# Refining a Nanobody Against a Phycobilisome Protein

The target is a bacterial phycobilisome protein, possibly one domain of a longer chain. Phycobilisomes are light-harvesting assemblies.

Target sequence: MLTQLRELSIAADGRYLRDEELQFMETYLASFDLRLSAYRKIQAAEAQIIRDVEMKMRALDPYLLMRGVEDFSNKWKADTVRVLRLSALAMLLDDEQRYKDRFLYWFQTLMRAFRTQRSCEATYRFLQEVIANYLTPEETKLIRPILETNRTLLGLN

The binder is a nanobody, numbered here sequentially along the chain.

Starting nanobody sequence: QVQLVESGGGSVQAGGSLRLSCAASGYISSFLAVAWFRQAPGKGDERVAVIEIRDGETNYADSVKGRFTISQDNAKNTVYLQMNSLKPEDTALYYCASVISYDEYDWSTNWGQGTQVTVSS

All structures and binding outcomes below were computed, not measured in a laboratory.

The modelled site was mostly helical, and the target's Trp106 lay at its center. Around it gathered the binder's Phe37 and Trp111 from the framework, and Ala97, Val99, Trp107 and Thr109 from CDR3. Leu32 in CDR1 covered the target's Thr109, Leu110 and Ala113. Two salt bridges flanked this greasy core: binder Glu52 (CDR2) with target Arg112, and binder Glu104 (CDR3) with target Arg67. Binder Tyr105 lay against target Phe72, Lys75, Trp76 and Asp79.

Each variant below was compared with the working design, meaning the best one so far.

## S101L + E104Q

For S101L + E104Q, the predicted call was reduced binding, so the working design stayed as it was. Both residues sit in CDR3. Ser101 had only slight contact with the target's Leu110 and Phe114, while Glu104 paired with Arg67 and lay against Phe72, Met111 and Phe114. The model gave no reliable placement for either new side chain. One likely factor is that glutamine, being neutral, cannot form a salt bridge with Arg67.

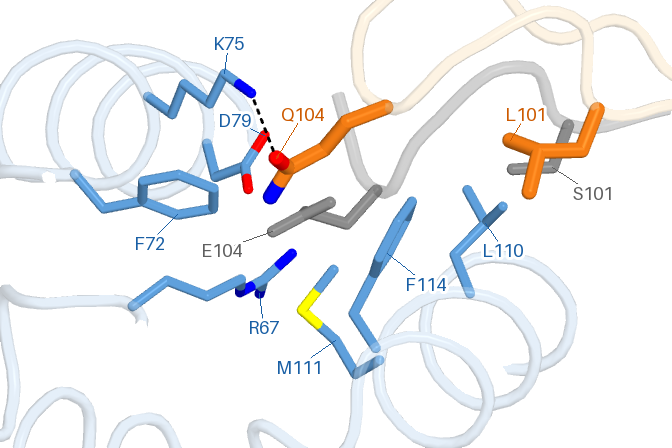
Close-up of S101L and E104Q near target Arg67, Phe72 and Phe114, with the old side chains gray, the new ones orange and the target's residues blue. These views use one predicted model apiece and draw its polar contacts as dashes; only those that persist from model to model count as bonds in the text.

## V99A + Y105S

Owing to V99A + Y105S, the complex was predicted to weaken greatly, and the variant was dropped. In CDR3, Val99 had rested on the target's Trp106, and Tyr105 had covered Phe72, Lys75, Trp76 and Asp79. Neither new residue could be placed with confidence. Both replacements are much smaller, so lost packing is a reasonable inference, though the two effects cannot be separated.

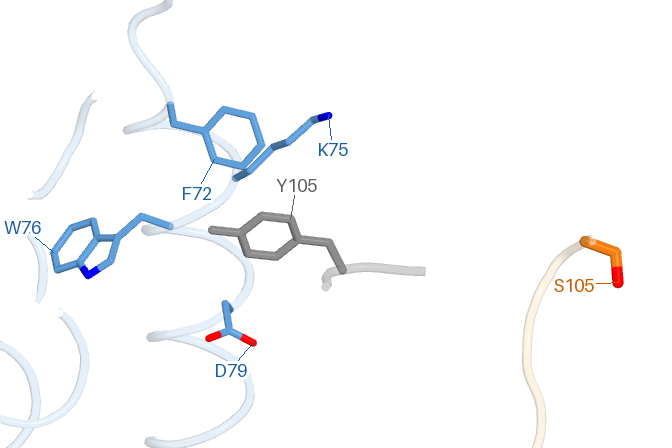
Close-up of Y105S, laid onto the earlier design's pose, near target Phe72, Lys75, Trp76 and Asp79.

## N59R + V99I

In the modelled complex, the N59R + V99I variant bound more favorably than the working design and replaced it. Asn59, in CDR2, had no steady target contact; Arg59 came close to the target's Arg112, a pairing of like charges that should not help by itself. Ile99 kept Val99's contact with Trp106, while binder Trp107 lost its own. Isoleucine's extra bulk may have helped, but the contacts do not settle which replacement mattered.

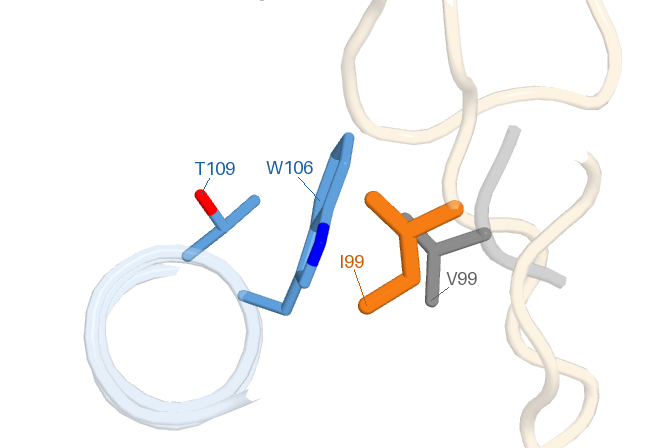
Close-up of V99I near target Trp106 and Thr109.

## S98L + T109N

Against the working design, the S98L + T109N variant was predicted to lose on affinity by a wide margin, and it was not kept. Both CDR3 positions faced the target's Trp106: Ser98 only lightly, Thr109 in firm contact. The new side chains had no trustworthy positions. Asparagine is more polar than threonine and may suit an aromatic surface less well, but S98L could equally be to blame.

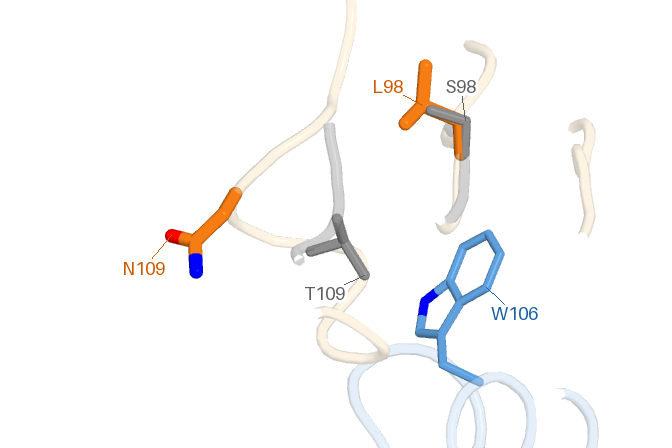
Close-up of S98L and T109N, laid onto the earlier design's pose, near target Trp106.

## E104D + Y105F

For E104D + Y105F, the predicted call was again reduced binding, and the working design was retained. Asp104 kept the salt bridge with the target's Arg67 and the contact with Phe114. It even added packing and a backbone hydrogen bond to Lys75. Phe105 still lay against Lys75, as Tyr105 had. These contacts do not explain the loss.

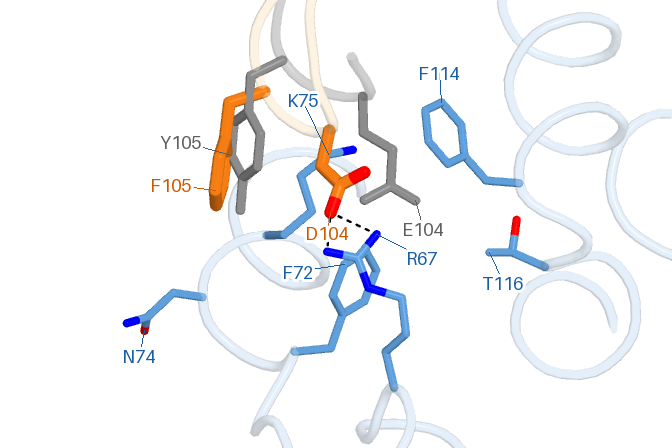
Close-up of E104D and Y105F near target Arg67, Phe72, Lys75 and Phe114.

## E104M + W107I

Owing to E104M + W107I, the complex was predicted to weaken greatly, so nothing was carried forward. Glu104 had paired with the target's Arg67 and touched Phe114; Trp107, also in CDR3, had covered Arg82, Phe103 and Leu110. The model was unsure where either replacement went. Methionine has no charge to offer Arg67, and isoleucine is smaller than tryptophan, so both changes plausibly contributed.

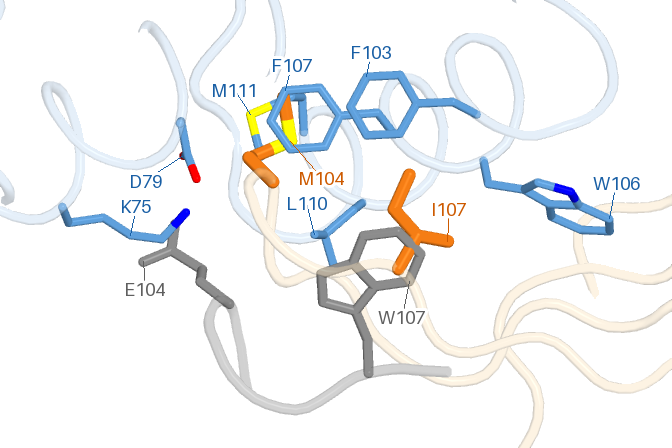
Close-up of E104M and W107I, laid onto the earlier design's pose, near target Phe103, Trp106 and Leu110.

## A35G + T109V

In the modelled complex, the A35G + T109V variant bound more favorably than its predecessor and became the working design. Residue 35, in CDR1, touched the target's Trp106 only slightly both before and after. Residue 109 packed against Trp106 in both forms. Valine is close to threonine in size but nonpolar, which may suit the aromatic ring better; A35G was not tested separately.

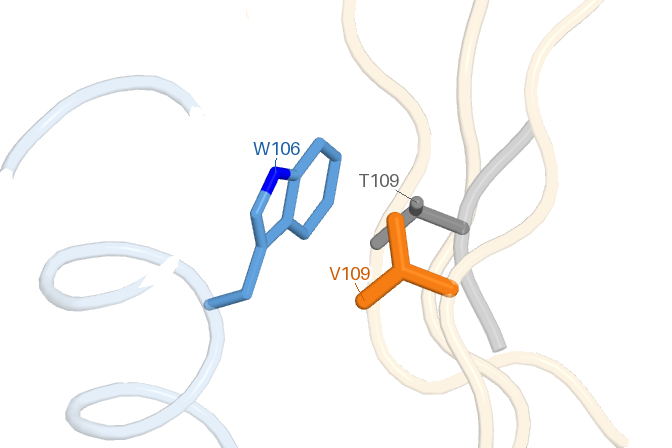
Close-up of T109V near target Trp106.

## L32Y + E52N

Against the working design, the L32Y + E52N variant was predicted to lose on affinity by a large margin, and it was set aside. Leu32 had packed on the target's Thr109, Leu110 and Ala113, while Glu52 had formed the salt bridge with Arg112. Neither replacement had a dependable pose. Neutral asparagine cannot restore that salt bridge, and tyrosine is bulkier and more polar than leucine.

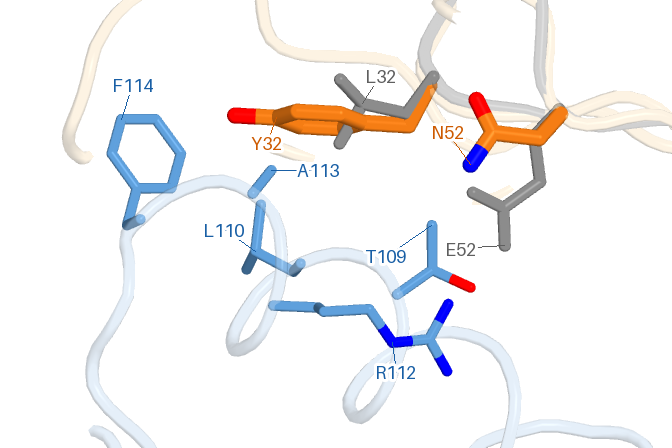
Close-up of L32Y and E52N, laid onto the earlier design's pose, near target Leu110, Arg112 and Ala113.

## E52D + A97L

For E52D + A97L, the predicted call was a large loss of binding, leaving the working design in place. Glu52 had bridged to the target's Arg112, and Ala97 in CDR3 had sat against Trp106. The new positions were too uncertain to interpret. Aspartate keeps the charge but is shorter, while leucine is larger than alanine; either size change might have disturbed the fit.

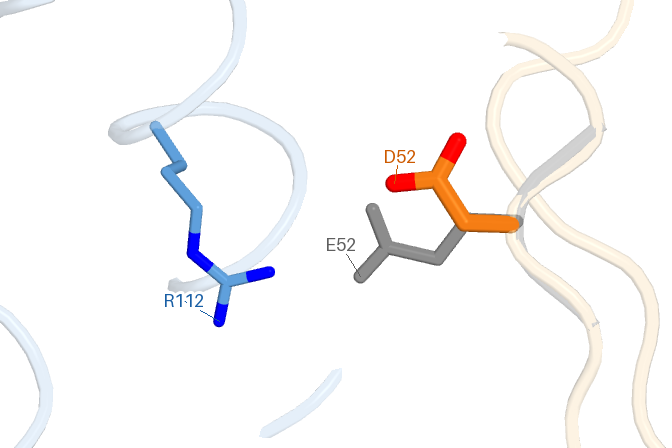
Close-up of E52D, laid onto the earlier design's pose, near target Arg112.

## E104D

Owing to E104D alone, the complex was predicted to weaken greatly, and Glu104 was kept. Asp104 still formed the salt bridge with the target's Arg67. It lost the packing on Phe72 and Phe114 and the backbone hydrogen bond to Lys75, and binder Leu32 lost contact with Thr109. The shorter side chain probably could not hold the charge pairing and the packing together.

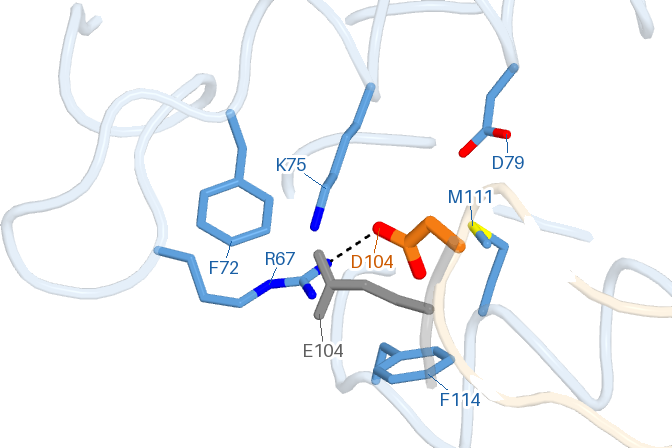
Close-up of E104D near target Arg67, Phe72, Lys75 and Phe114.

## I99L + V109A

In the modelled complex, the I99L + V109A variant bound far less favorably than the working design, which therefore stood. Ile99 had packed on the target's Trp106 and Leu110, and Val109 on Trp106. Neither replacement was placed reliably. Alanine offers less nonpolar surface than valine, and leucine has a different shape from isoleucine, so a poorer fit around Trp106 is plausible.

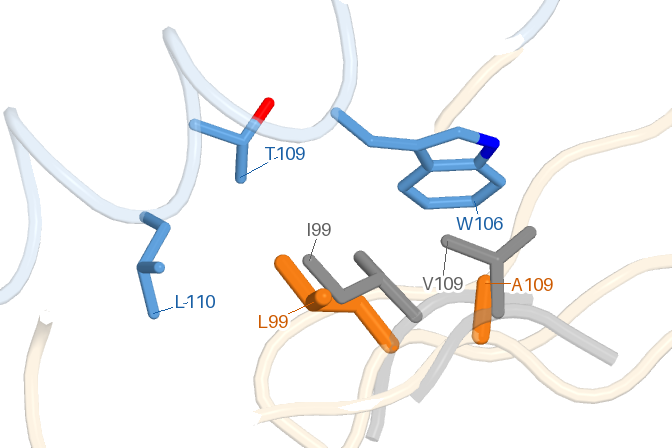
Close-up of I99L and V109A near target Trp106, Thr109 and Leu110.

## R59K

Against the working design, the R59K variant was predicted to win on affinity, and it was carried forward. Lysine, like arginine, left a positive charge near the target's Arg112. Elsewhere, binder Phe37 gained contact with Asp101. The contacts at position 59 do not explain the gain.

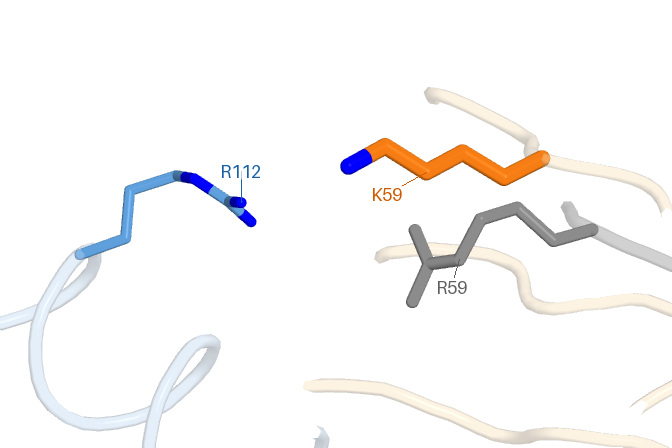
Close-up of R59K near target Arg112.

## Y105D + V109I

For Y105D + V109I, the predicted call was improved binding, and the pair entered the working design. Asp105 still packed on the target's Lys75, now with an opposite charge. Ile109 kept Trp106 and added Phe103, as its larger nonpolar side chain might allow. Binder Gln39 gained contact with Arg6, while Phe37 lost Asp101 and Trp111 lost Trp106. The two replacements share the credit.

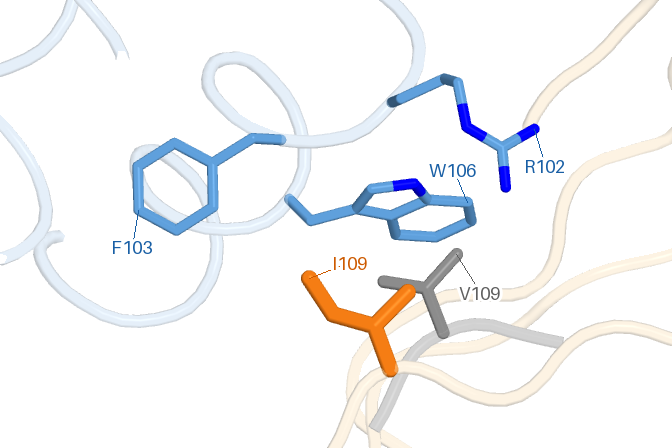
Close-up of V109I near target Arg102, Phe103 and Trp106.

## K59N + I109V

Owing to K59N + I109V, the complex was predicted to weaken, and both reversions were rejected. Asn59 had no steady target contact, so removing the like charge near Arg112 brought no visible benefit. Val109 kept the target's Trp106 but lost Phe103, consistent with its smaller size. Binder Gln39 also lost its packing on Arg6.

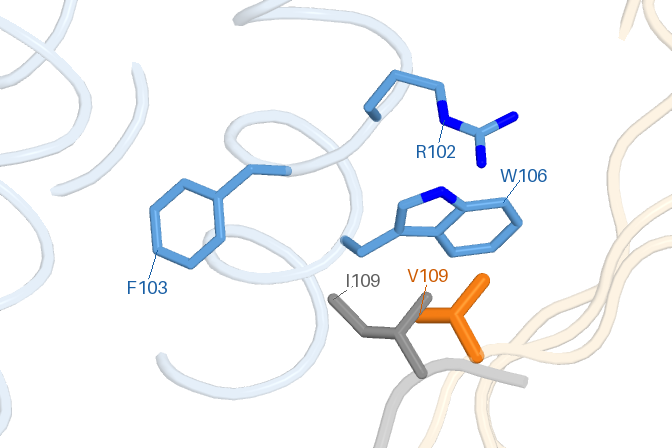
Close-up of I109V near target Arg102, Phe103 and Trp106.

## S101G + I109F

In the modelled complex, the S101G + I109F variant bound far less favorably than the working design, which was left unchanged. Ser101 had made slight contact with the target's Leu110 and Phe114; Ile109 had packed on Phe103 and Trp106. No convincing pose emerged for the new residues. Phenylalanine may simply be too large for this spot, though S101G clouds the reading.

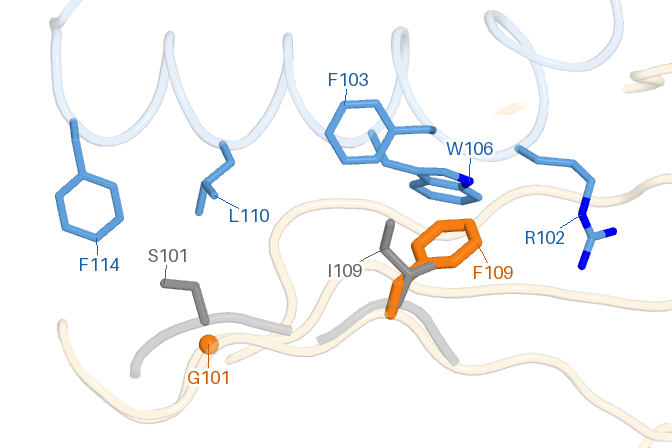
Close-up of S101G and I109F, laid onto the earlier design's pose, near target Phe103, Trp106 and Phe114.

## A97V + D105R

Against the working design, the A97V + D105R variant was predicted to tie on affinity, so it was not adopted. Val97 kept the contact with the target's Trp106. Arg105 formed a salt bridge with Glu70 and packed on Phe72 and Lys75. Binder Phe37, Gly42 and Lys43 gained contacts as well, but Gln39 lost both its hydrogen bond and its packing with Arg6. Gains and losses may have roughly balanced.

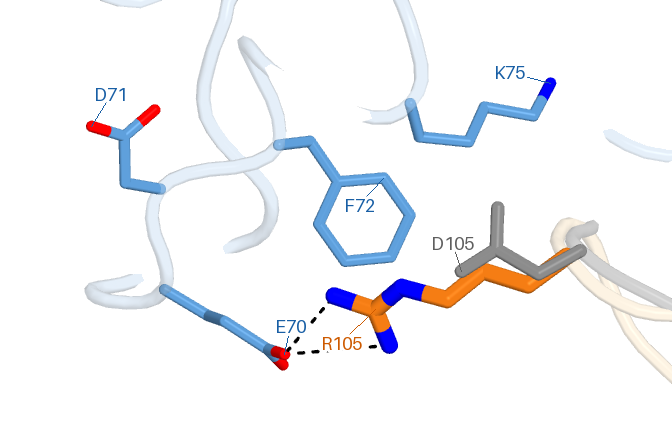
Close-up of D105R near target Glu70, Phe72 and Lys75.

## L32A + D103Y

For L32A + D103Y, the predicted call was a large loss of binding, and the working design remained. Ala32 kept only slight contact with the target's Leu110, as its small size would suggest. In CDR3, Asp103 had grazed Phe114, whereas Tyr103 had no steady contact. Binder Glu104 also lost its salt bridge with Arg67, and Gln39 its hydrogen bond with Arg6. Trp107's new contact with Phe103 did not compensate.

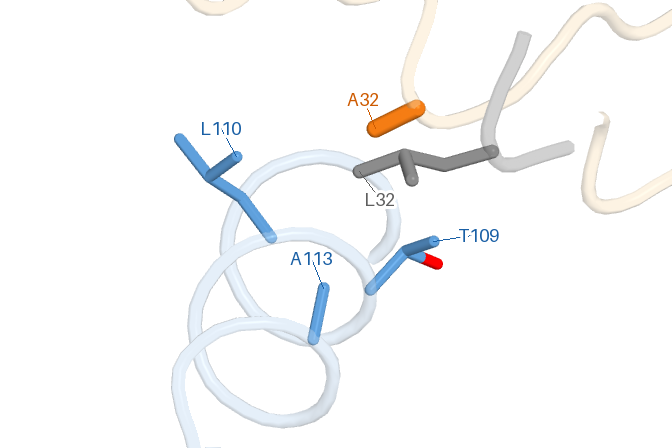
Close-up of L32A near target Thr109, Leu110 and Ala113.

## L32F

Owing to L32F alone, the complex was predicted to weaken greatly, and Leu32 was retained. Leucine had packed on the target's Thr109, Leu110 and Ala113; phenylalanine could not be placed with confidence. Its larger, flat ring probably fits this patch poorly.

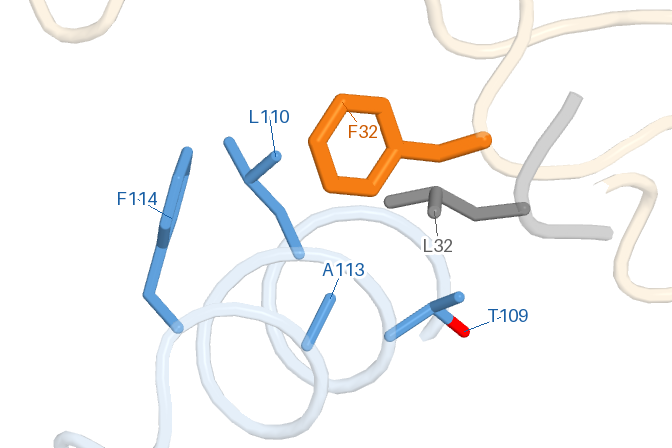
Close-up of L32F, laid onto the earlier design's pose, near target Leu110, Ala113 and Phe114.

## The final design

The overall best was the design reached with Y105D + V109I. It differs from the start by A35G, N59K, V99I, Y105D and T109I, and was predicted to bind far better.

Final nanobody sequence: QVQLVESGGGSVQAGGSLRLSCAASGYISSFLAVGWFRQAPGKGDERVAVIEIRDGETKYADSVKGRFTISQDNAKNTVYLQMNSLKPEDTALYYCASIISYDEDDWSINWGQGTQVTVSS

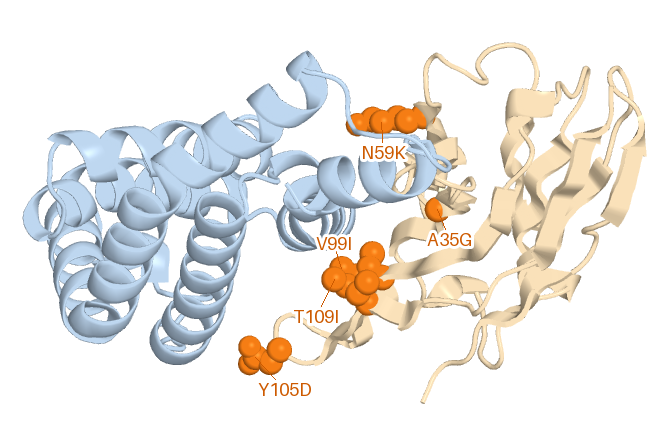
The whole final complex, with the target pale blue, the binder pale orange and the side chains that differ from the start shown as orange spheres.

## What this target wants from a binder

The predictions favor a snug nonpolar core around the target's Trp106, held between two acidic anchors. At binder position 109, valine and isoleucine appeared in improved designs, while asparagine, alanine and phenylalanine appeared in large losses. At 99, isoleucine was favored over valine, and alanine and leucine fared badly. All these changes came in pairs, so the preference for medium-sized, branched side chains is likely rather than proven.

Position 32 calls for leucine. Phenylalanine alone cost a great deal, and tyrosine and alanine failed in pairs. Position 104 calls for glutamate: aspartate alone was much worse despite keeping its salt bridge with Arg67, so reach and packing seem to matter as well as charge. Glutamate also looks best at 52, facing Arg112, though its replacements were tested only in pairs. Trp107 is worth keeping on similarly limited evidence.

Position 59 favored lysine over arginine, for reasons the contacts do not reveal. Position 105 looks more adaptable, since aspartate and arginine gave similar predictions, the latter alongside A97V. In short, the predictions advise against shortening or neutralizing the acidic anchors, and against side chains that are too small, too polar or too bulky for the core.